Biochemist: The target is the chemotaxis phosphatase CheX-like domain-containing protein from Candidatus Koribacter versatilis: MLSVEEMIVAIRQEDLIAMNEQMWAAMLGIPLASTEFGGAVIHGQGYIGACVQLVGAWEGAVRLDCSTGLAQLAARRFLAKTPEDLTIDDLRDTVGELTNMVAGSVKALVAQPTHVSLPSVADGADYDLTVRGGRVLLQCPFEWEGNSMLVSLLERDPEADPLRNCTPFRVQ

The starting binder is a nanobody, numbered sequentially along its chain: DVQLQESGGGLVQAGGSLRLSCAASGSISSINAMGWWRQAPGKEREFVARIIPKEITALADSVKGRFTISIDSAENTLALQMNRLKPEDTAVYYCFAWSYGLYWGQGTQVTVSS

In silico complex, binder last:
């Protein structure tokens, strides 16, 4: 069993990459590809972002930020809906649930008492997803057919309200 | 930990039907999703079907209208009903589950003769 310090170090970028590649392939049939950091920056694109907090012996958050196109494809497959039947709430629900699944997998790797929060989800058209949080531990950019996603693992920033790590990027 | 055991594979003539089952054991209360992938000889694994609890389903386009995925709540098992089978459905069918990570069964062979 890892100590608290070893727990933080034991979560590696390749673990977060594999987790998301496996999840998207198994759940959605979408063969996401990890990319170089900075290559999956979502500038000027619409996006759906979700955040799940981990609270307990270790405190942090998981964020999953999808271009709108990727969120639409994910929602179609996750909910078995046609494009004509999709709503914005379907996109939010899908990205939120995928983020919750990633947070659950992170919790399992942490091996200490931690609890996941309910997802906080937002959508929008003009927010820059490359804005870096203060206490980012890991970021994993992905892309698929001109769409992008960024998965972020954060630890609690003692100078920030924990809700800031989960604040939706796009509030109108 | 989740363990998955497939059953129900076999040989069937084209146009026939089979029902695959996947029994889950271990920490089954933490399962978020279950489904099926298949792998024909010399090909990559391909998605077949997935179900999320509360019966939200997704099926590959190549099997829509012919296959049905469901959870048998009485047996706590995943089922894949395969109707109007075609030779191209011949493959090893693998059950998967997502429960804090991805788990696979050992696979069951389905062979559809022409």
């Amino acid at each position: 069993m890892l100590s608290v310090e070893e727990m933080i170090v034991a979560i590696r970028q390749e673990d977060l990459i594999a987790m998301n590649e496996q999840m998207w392939a198994a759940m959605l049939g979408i063969p996401l590809a990890s990319t170089e950091f900075g290559g999956a920056v979502i500038h000027g694109q619409g996006y759906i972002g979700a955040c799940v907090q981990l609270v307990g012996a270790w405190e942090g958050a998981v964020r999953l930020d999808c271009s709108t196109g990727l969120a639409q494809l994910a929602a179609r497959r996750f909910l078995a809906k046609t494009p004509e039947d999709l709503t914005i709430d379907d996109l939010r629900d899908t990205v939120g649930e995928l983020t919750n699944m990633v947070a659950g997998s992170v919790k399992a790797l942490v091996a200490q008492p931690t609890h996941v929060s309910l997802p906080s989800v937002a959508d929008g058209a003009d927010y820059d997803l490359t804005v870096r949080g203060g206490r980012v531990l890991l970021q994993c950019p992905f892309e698929w057919e001109g769409n992008s996603m960024l998965v972020s693992l954060l630890e609690r920033d003692p100078e920030a309200d924990p809700l800031r790590n989960c604040t939706p990027f796009r509030v109108q | 930990d989740v363990q998955l055991q497939e059953s129900g594979g076999g040989l069937v003539q084209a146009g026939g039907s089979l029902r695959l089952s996947c029994a889950a054991s271990g920490s089954i209360s933490s399962i978020n999703a279950m489904g099926w992938w298949r792998q024909a000889p010399g090909k990559e694994r391909e998605f077949v079907a997935r179900i999320i609890p509360k019966e939200i389903t997704a099926l590959a386009d190549s099997v829509k209208g012919r296959f049905t995925i469901s959870i048998d709540s009485a047996e706590n098992t995943l089922a894949l009903q395969m109707n109007r089978l075609k030779p191209e459905d011949t493959a090893v069918y693998y059950c998967f589950a997502w429960s804090y990570g991805l788990y696979w069964g050992q696979g069951t062979q389905v062979t559809v003769s022409s």

Structural biologist: All the structures and binding effects here come from computation, not measurement.

Biochemist: The first trial makes three changes: Asn32→Val and Ala33→Gly in CDR1, and Ile52→Leu in CDR2. The original residues rest against the target's Met101, Met27 and Phe78, respectively. How would that alter engagement?

Structural biologist: It weakens predicted engagement, and no reliable binding arrangement emerges. With three contacts altered at once, I can't single out a cause. The starting sequence remains the working design.

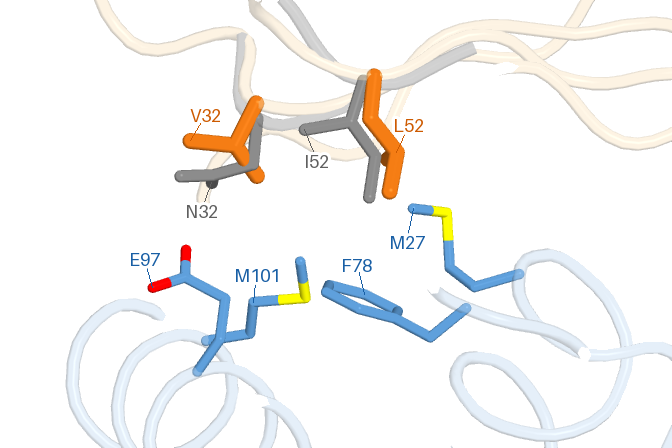
Ile52→Leu and Asn32→Val near the target's Met27, Phe78 and Met101, with old side chains gray, new ones orange and target residues blue. Each close-up shows one of several predicted models, with close polar atoms joined by dashes; the text follows the consensus of the predictions, so the two can differ.

Biochemist: Next come Asn32→Leu, at the contact with the target's Met101, and Thr57→Ile in CDR2, where threonine grazes the target's Leu79 and Ala80. Describe the change in predicted affinity.

Structural biologist: Predicted affinity falls. Both changes replace polar side chains with greasy ones, but the binder's placement becomes uncertain, so there are no new contacts to explain the result. Neither is kept.

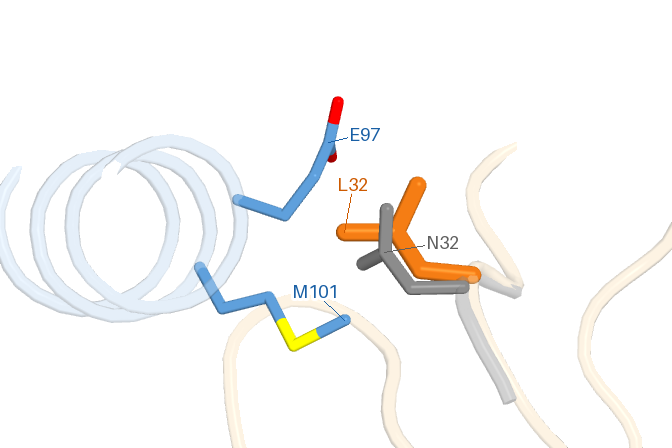
Asn32→Leu beside the target's Glu97 and Met101.

Biochemist: In CDR2, Ile56 lies against the target's Leu79, and Ala58 just brushes its Arg77 and Ala80. Ile56→Gly with Ala58→Asn: good idea or bad idea?

Structural biologist: Bad idea; predicted binding drops, with no dependable pose. Glycine removes the side chain that meets Leu79, which could be costly, though the asparagine may contribute too.

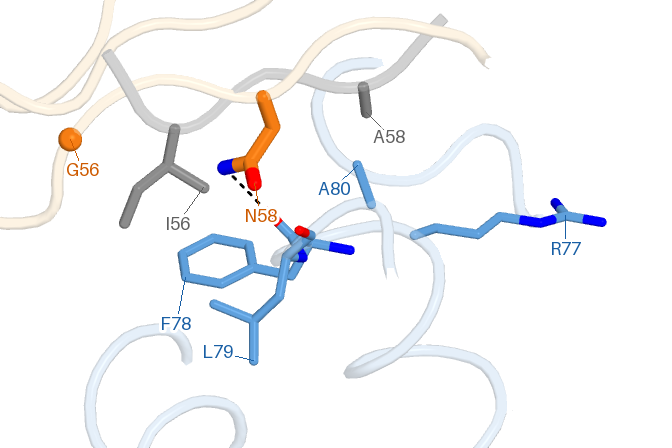
Ala58→Asn and Ile56→Gly beside the target's Arg77, Phe78, Leu79 and Ala80.

Biochemist: Now Ile52→Leu, at the target's Phe78, is paired with Leu102→Ile in CDR3, where leucine contacts the target's Gln22 and Ala26. Up, down, or flat?

Structural biologist: Down, in the prediction, and the complex can't be placed with confidence. Both swaps preserve size and hydrophobicity while moving a branch point, so shape may matter at one or both sites.

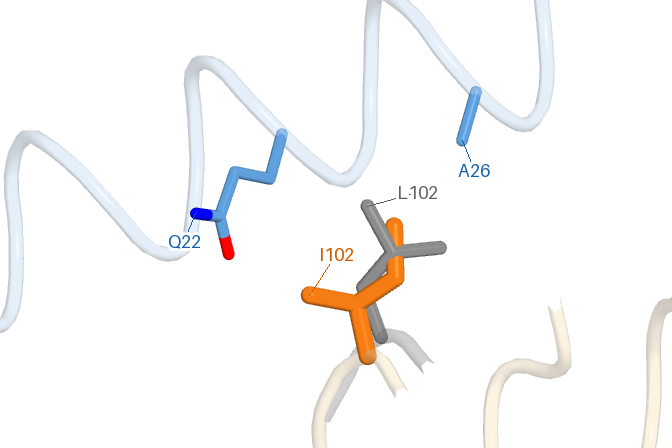
Leu102→Ile beside the target's Gln22 and Ala26.

Biochemist: Then take Ile52→Leu alone, still at that Phe78 contact. Explain what it does to binding.

Structural biologist: It impairs predicted binding, again without a trustworthy pose, so this change is enough to do harm by itself. Isoleucine branches nearer the backbone than leucine, which may suit the space beside the target's ring or help hold CDR2 in shape. We still have the starting design.

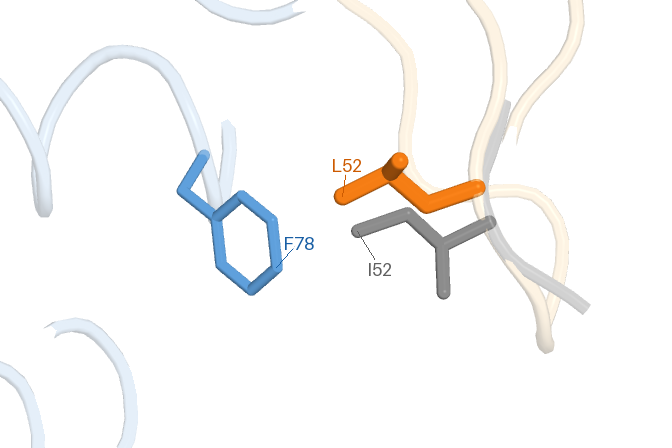
Ile52→Leu beside the target's Phe78.

Biochemist: The next trial combines Ala58→Leu and Tyr100→Ala. Ala58 hardly reaches the target, while Tyr100 in CDR3 lies on the target's Gly104 and Ala108, with a backbone hydrogen bond to its Ser105. Harmful or helpful?

Structural biologist: Helpful, as modelled, and this becomes the working design. Leu58 nestles against the target's Leu28 and Arg77. Ala100 only skims the tyrosine's old partners, and the binder's Trp98 loses contact with the target's Met27. The added hydrophobic packing at position 58 plausibly outweighs those losses, though the changes aren't separated here.

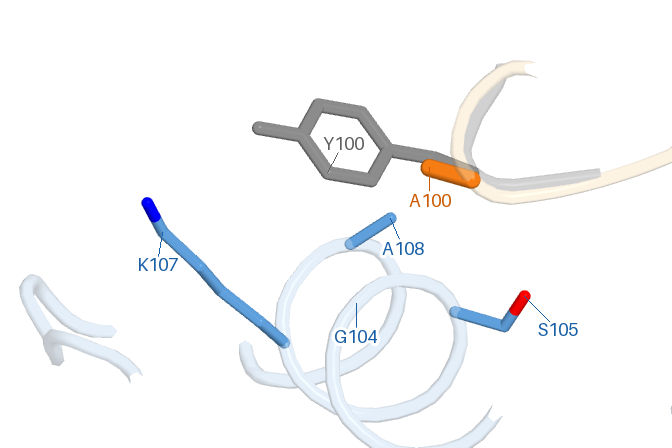
Tyr100→Ala beside the target's Gly104, Ser105, Lys107 and Ala108.

Biochemist: From there, consider Ile56→Asp and Ala100→Pro. Ile56 meets the target's Leu79, and Ala100 lightly touches its Gly104, Ser105 and Ala108. What happens to engagement?

Structural biologist: Predicted engagement weakens sharply, and no convincing pose remains. Aspartate would bring a charge to a hydrophobic contact, while proline restricts the CDR3 backbone and removes its amide hydrogen. Either could be responsible, and both are dropped.

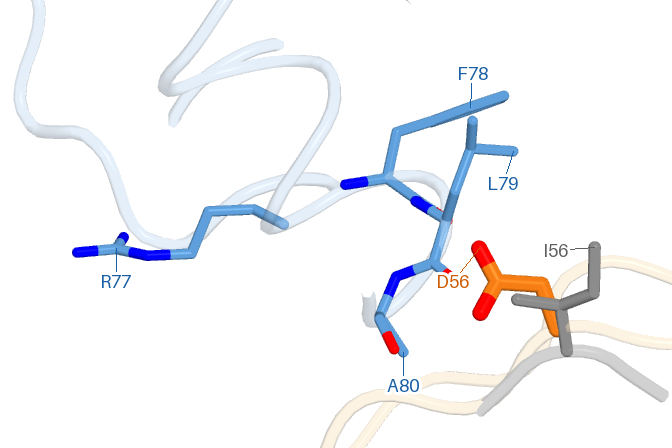
Ile56→Asp, laid onto the earlier design's pose, beside the target's Arg77, Phe78, Leu79 and Ala80.

Biochemist: Phe96 in CDR3 sits against the target's Ala26. Describe the predicted affinity after Phe96→Leu.

Structural biologist: Predicted affinity falls. Leu96 makes only glancing contact with the target's Ala26 and Met27. Alanine protrudes very little from that helix, so the binder probably needs the reach and broad face of the ring to cover it. Phe96 stays.

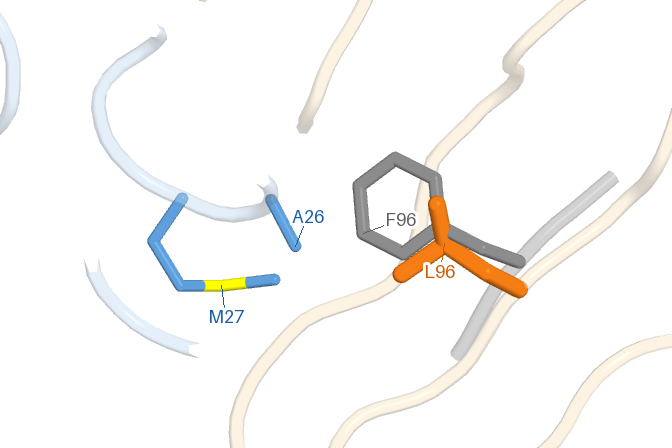
Phe96→Leu beside the target's Ala26 and Met27.

Biochemist: Now for Ile28→Thr, Asn32→Val and Ala33→Gly, all in CDR1. The binder's Ile28 has no steady partner, while Asn32 contacts the target's Met101 and Ala33 its Met27. Good idea or bad?

Structural biologist: Good idea; predicted affinity rises, and all three enter the working design. Val32 keeps the Met101 contact, Gly33 largely withdraws from Met27, and Thr28 makes no lasting contact. The binder's Trp98 regains the target's Met27. Valine may suit methionine better, and glycine may leave room for the tryptophan, but no change is isolated. Those two also appeared in the first trial, where Leu52 may have masked any benefit.

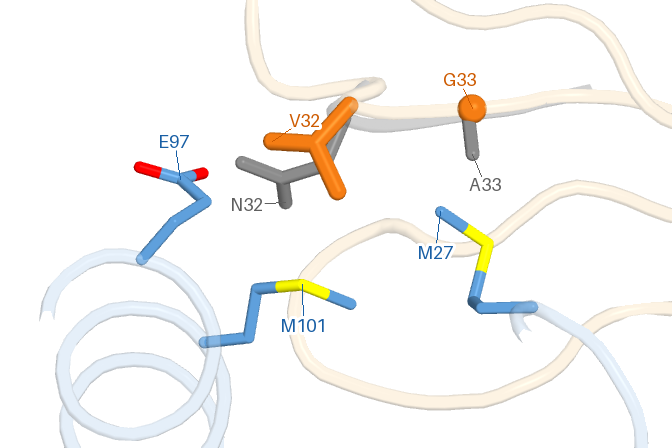
Asn32→Val and Ala33→Gly beside the target's Met27, Glu97 and Met101.

Biochemist: On this new background, Ile52 still contacts the target's Phe78. Up, down, or flat after Ile52→Leu?

Structural biologist: Far down, by prediction. Leu52 still meets Phe78, but the binder's Trp98 loses the target's Met27, and the binder's Gly101 loses a backbone hydrogen bond to the target's Ser105. I infer that the different branching shifts how the whole binder sits. We keep isoleucine.

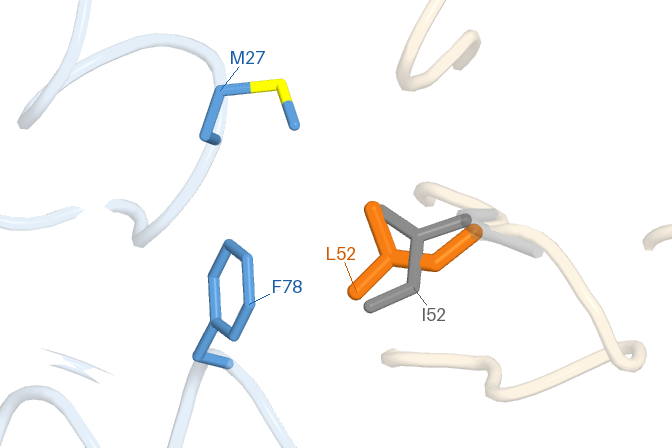
Ile52→Leu beside the target's Met27 and Phe78.

Biochemist: Glu55 in CDR2 has no consistent contact with the target. Explain what Glu55→Gly does.

Structural biologist: It enhances predicted binding and joins the working design. The contacts don't explain why: Gly55 has no steady partner either, and the hydrogen bond from the binder's Gly101 to the target's Ser105 disappears. Glycine might ease the loop's turn, or removing a charge might help, but both are conjecture.

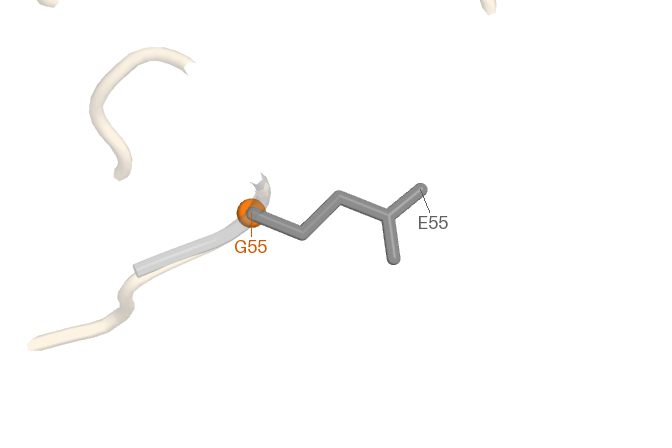
Glu55→Gly, with no target residue close enough to be drawn.

Biochemist: Next are Ile56→Phe, at the target's Leu79, and Trp98→Thr in CDR3. The tryptophan spans the target's Gln22, Met23, Met27 and Met101. Harmful or helpful?

Structural biologist: Very harmful in the prediction, with no reliable pose. Threonine is much too small to replace a ring system nestled among methionines. That is my main suspect, although phenylalanine could also crowd Leu79. Neither carries forward.

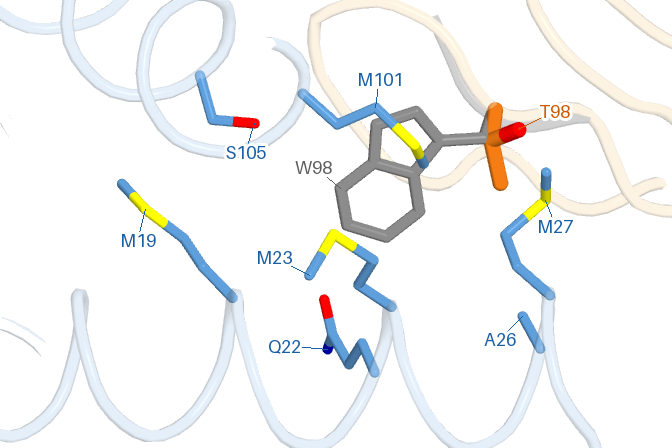
Trp98→Thr, laid onto the earlier design's pose, among the target's Met19, Gln22, Met23, Met27 and Met101.

Biochemist: How would Ile52→Tyr with Phe96→Arg affect engagement? The present residues contact the target's Phe78 and Ala26, respectively.

Structural biologist: Predicted engagement weakens greatly, and the binder finds no clear placement. Tyrosine adds bulk where even leucine is poorly tolerated, and arginine puts a charge against a nonpolar patch. Both are plausible causes, and the working design stands.

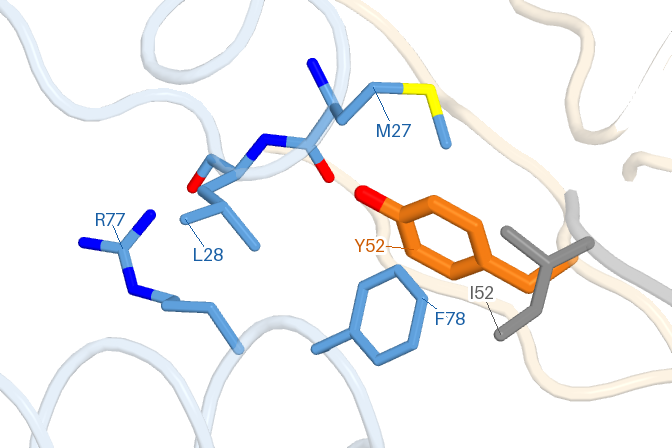
Ile52→Tyr, laid onto the earlier design's pose, beside the target's Met27, Leu28, Arg77 and Phe78.

Biochemist: Take Phe96→Val and Gly101→Ser. Phe96 covers the target's Ala26, and the binder's Gly101 just brushes the target's Ser105. What does predicted affinity do?

Structural biologist: It falls steeply. Neither new residue holds a steady contact, and although Trp98 picks up the target's Met19, the pair is discarded. Valine is shorter still than leucine, which fits the idea that position 96 needs reach, but serine may share the blame.

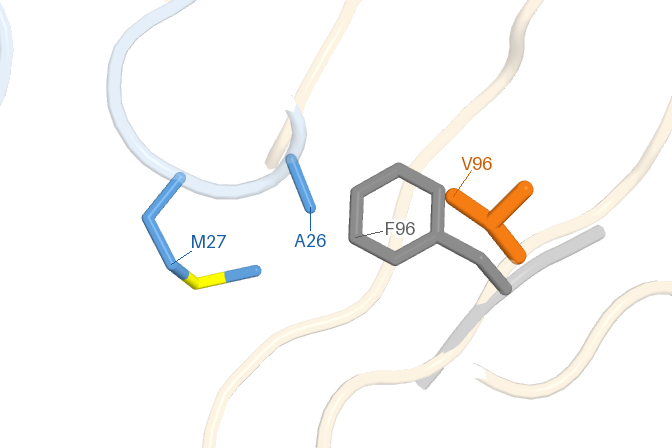
Phe96→Val beside the target's Ala26 and Met27.

Biochemist: Now Arg50→Trp in CDR2, with Gly101→Ile and Leu102→Gly. Arg50 hydrogen-bonds to the backbone of the target's Met27 and Phe78 and also leans on Met27. Gly101 grazes the target's Ser105, and Leu102 contacts its Gln22 and Ala26. Good idea or bad?

Structural biologist: Bad idea; predicted binding drops heavily, leaving no credible pose. Tryptophan can't reproduce arginine's spread of hydrogen-bond donors, isoleucine may crowd CDR3, and glycine removes a packing side chain. I can't apportion the damage, and none is kept.

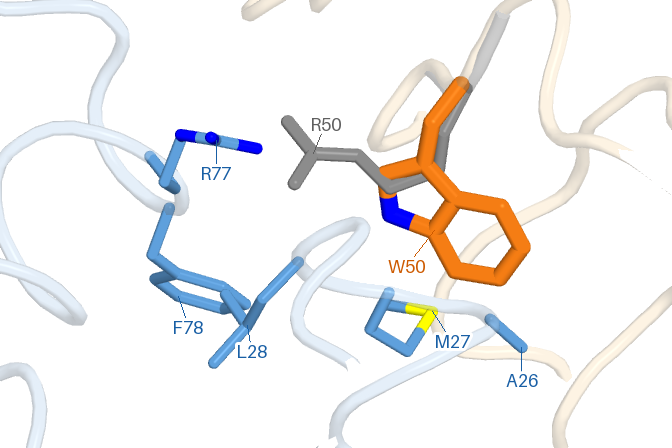
Arg50→Trp, laid onto the earlier design's pose, beside the target's Ala26, Met27, Leu28, Arg77 and Phe78.

Biochemist: Ala100 only skims the target's Gly104, Ser105 and Ala108. Up, down, or flat after Ala100→Tyr?

Structural biologist: About flat in the prediction, so alanine stays. Tyrosine restores packing against Gly104 and Ala108 without a clear benefit. That suggests the earlier gain came mainly from Leu58, although the background has since changed.

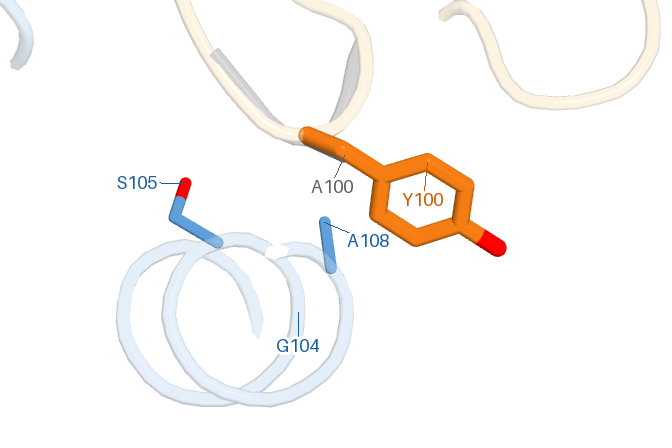
Ala100→Tyr beside the target's Gly104, Ser105 and Ala108.

Biochemist: Which design comes out best overall?

Structural biologist: The one carrying Ile28→Thr, Asn32→Val, Ala33→Gly, Glu55→Gly, Ala58→Leu and Tyr100→Ala. It is predicted to bind far better than the start, though its modelled interface is only moderately certain. Its sequence is: DVQLQESGGGLVQAGGSLRLSCAASGSTSSIVGMGWWRQAPGKEREFVARIIPKGITLLADSVKGRFTISIDSAENTLALQMNRLKPEDTAVYYCFAWSAGLYWGQGTQVTVSS

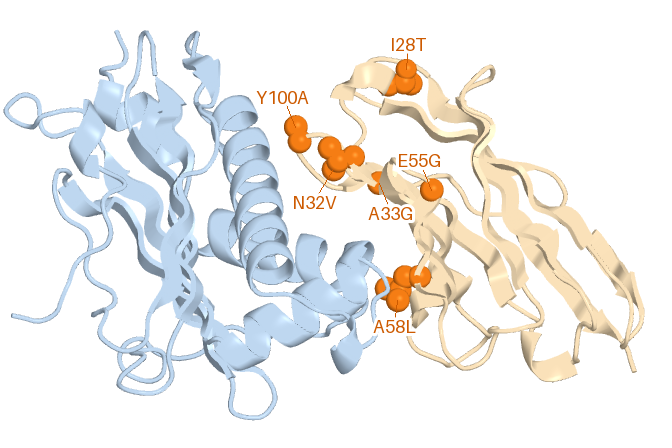
The whole final complex, with the target pale blue, the binder pale orange and side chains that differ from the start as orange spheres.

Biochemist: So what does this target want from a binder?

Structural biologist: The predictions favor closely fitted hydrophobic side chains over its methionine-rich helices. In CDR3, that means large rings: Trp98 across the target's Gln22, Met23, Met27 and Met101, and Phe96 over its Ala26, with Leu102 alongside. The binder's Val32 also meets Met101, while framework residues Trp37 and Phe47, never varied, cover the target's Ala25, Ala26 and Gly29.

In CDR2, they favor Ile52 against the target's Phe78, Ile56 against its Leu79, and Leu58 against its Leu28 and Arg77, with Arg50 supplying hydrogen bonds to the target's backbone. Glycine is preferred to glutamate at binder position 55, and position 100 accepts alanine or tyrosine.

The clearest things to avoid are leucine at binder positions 52 and 96, each unfavorable alone. On the weaker evidence of combined changes, the predictions also argue against charges at 56 or 96, shrinking Trp98, replacing Arg50, and proline at 100.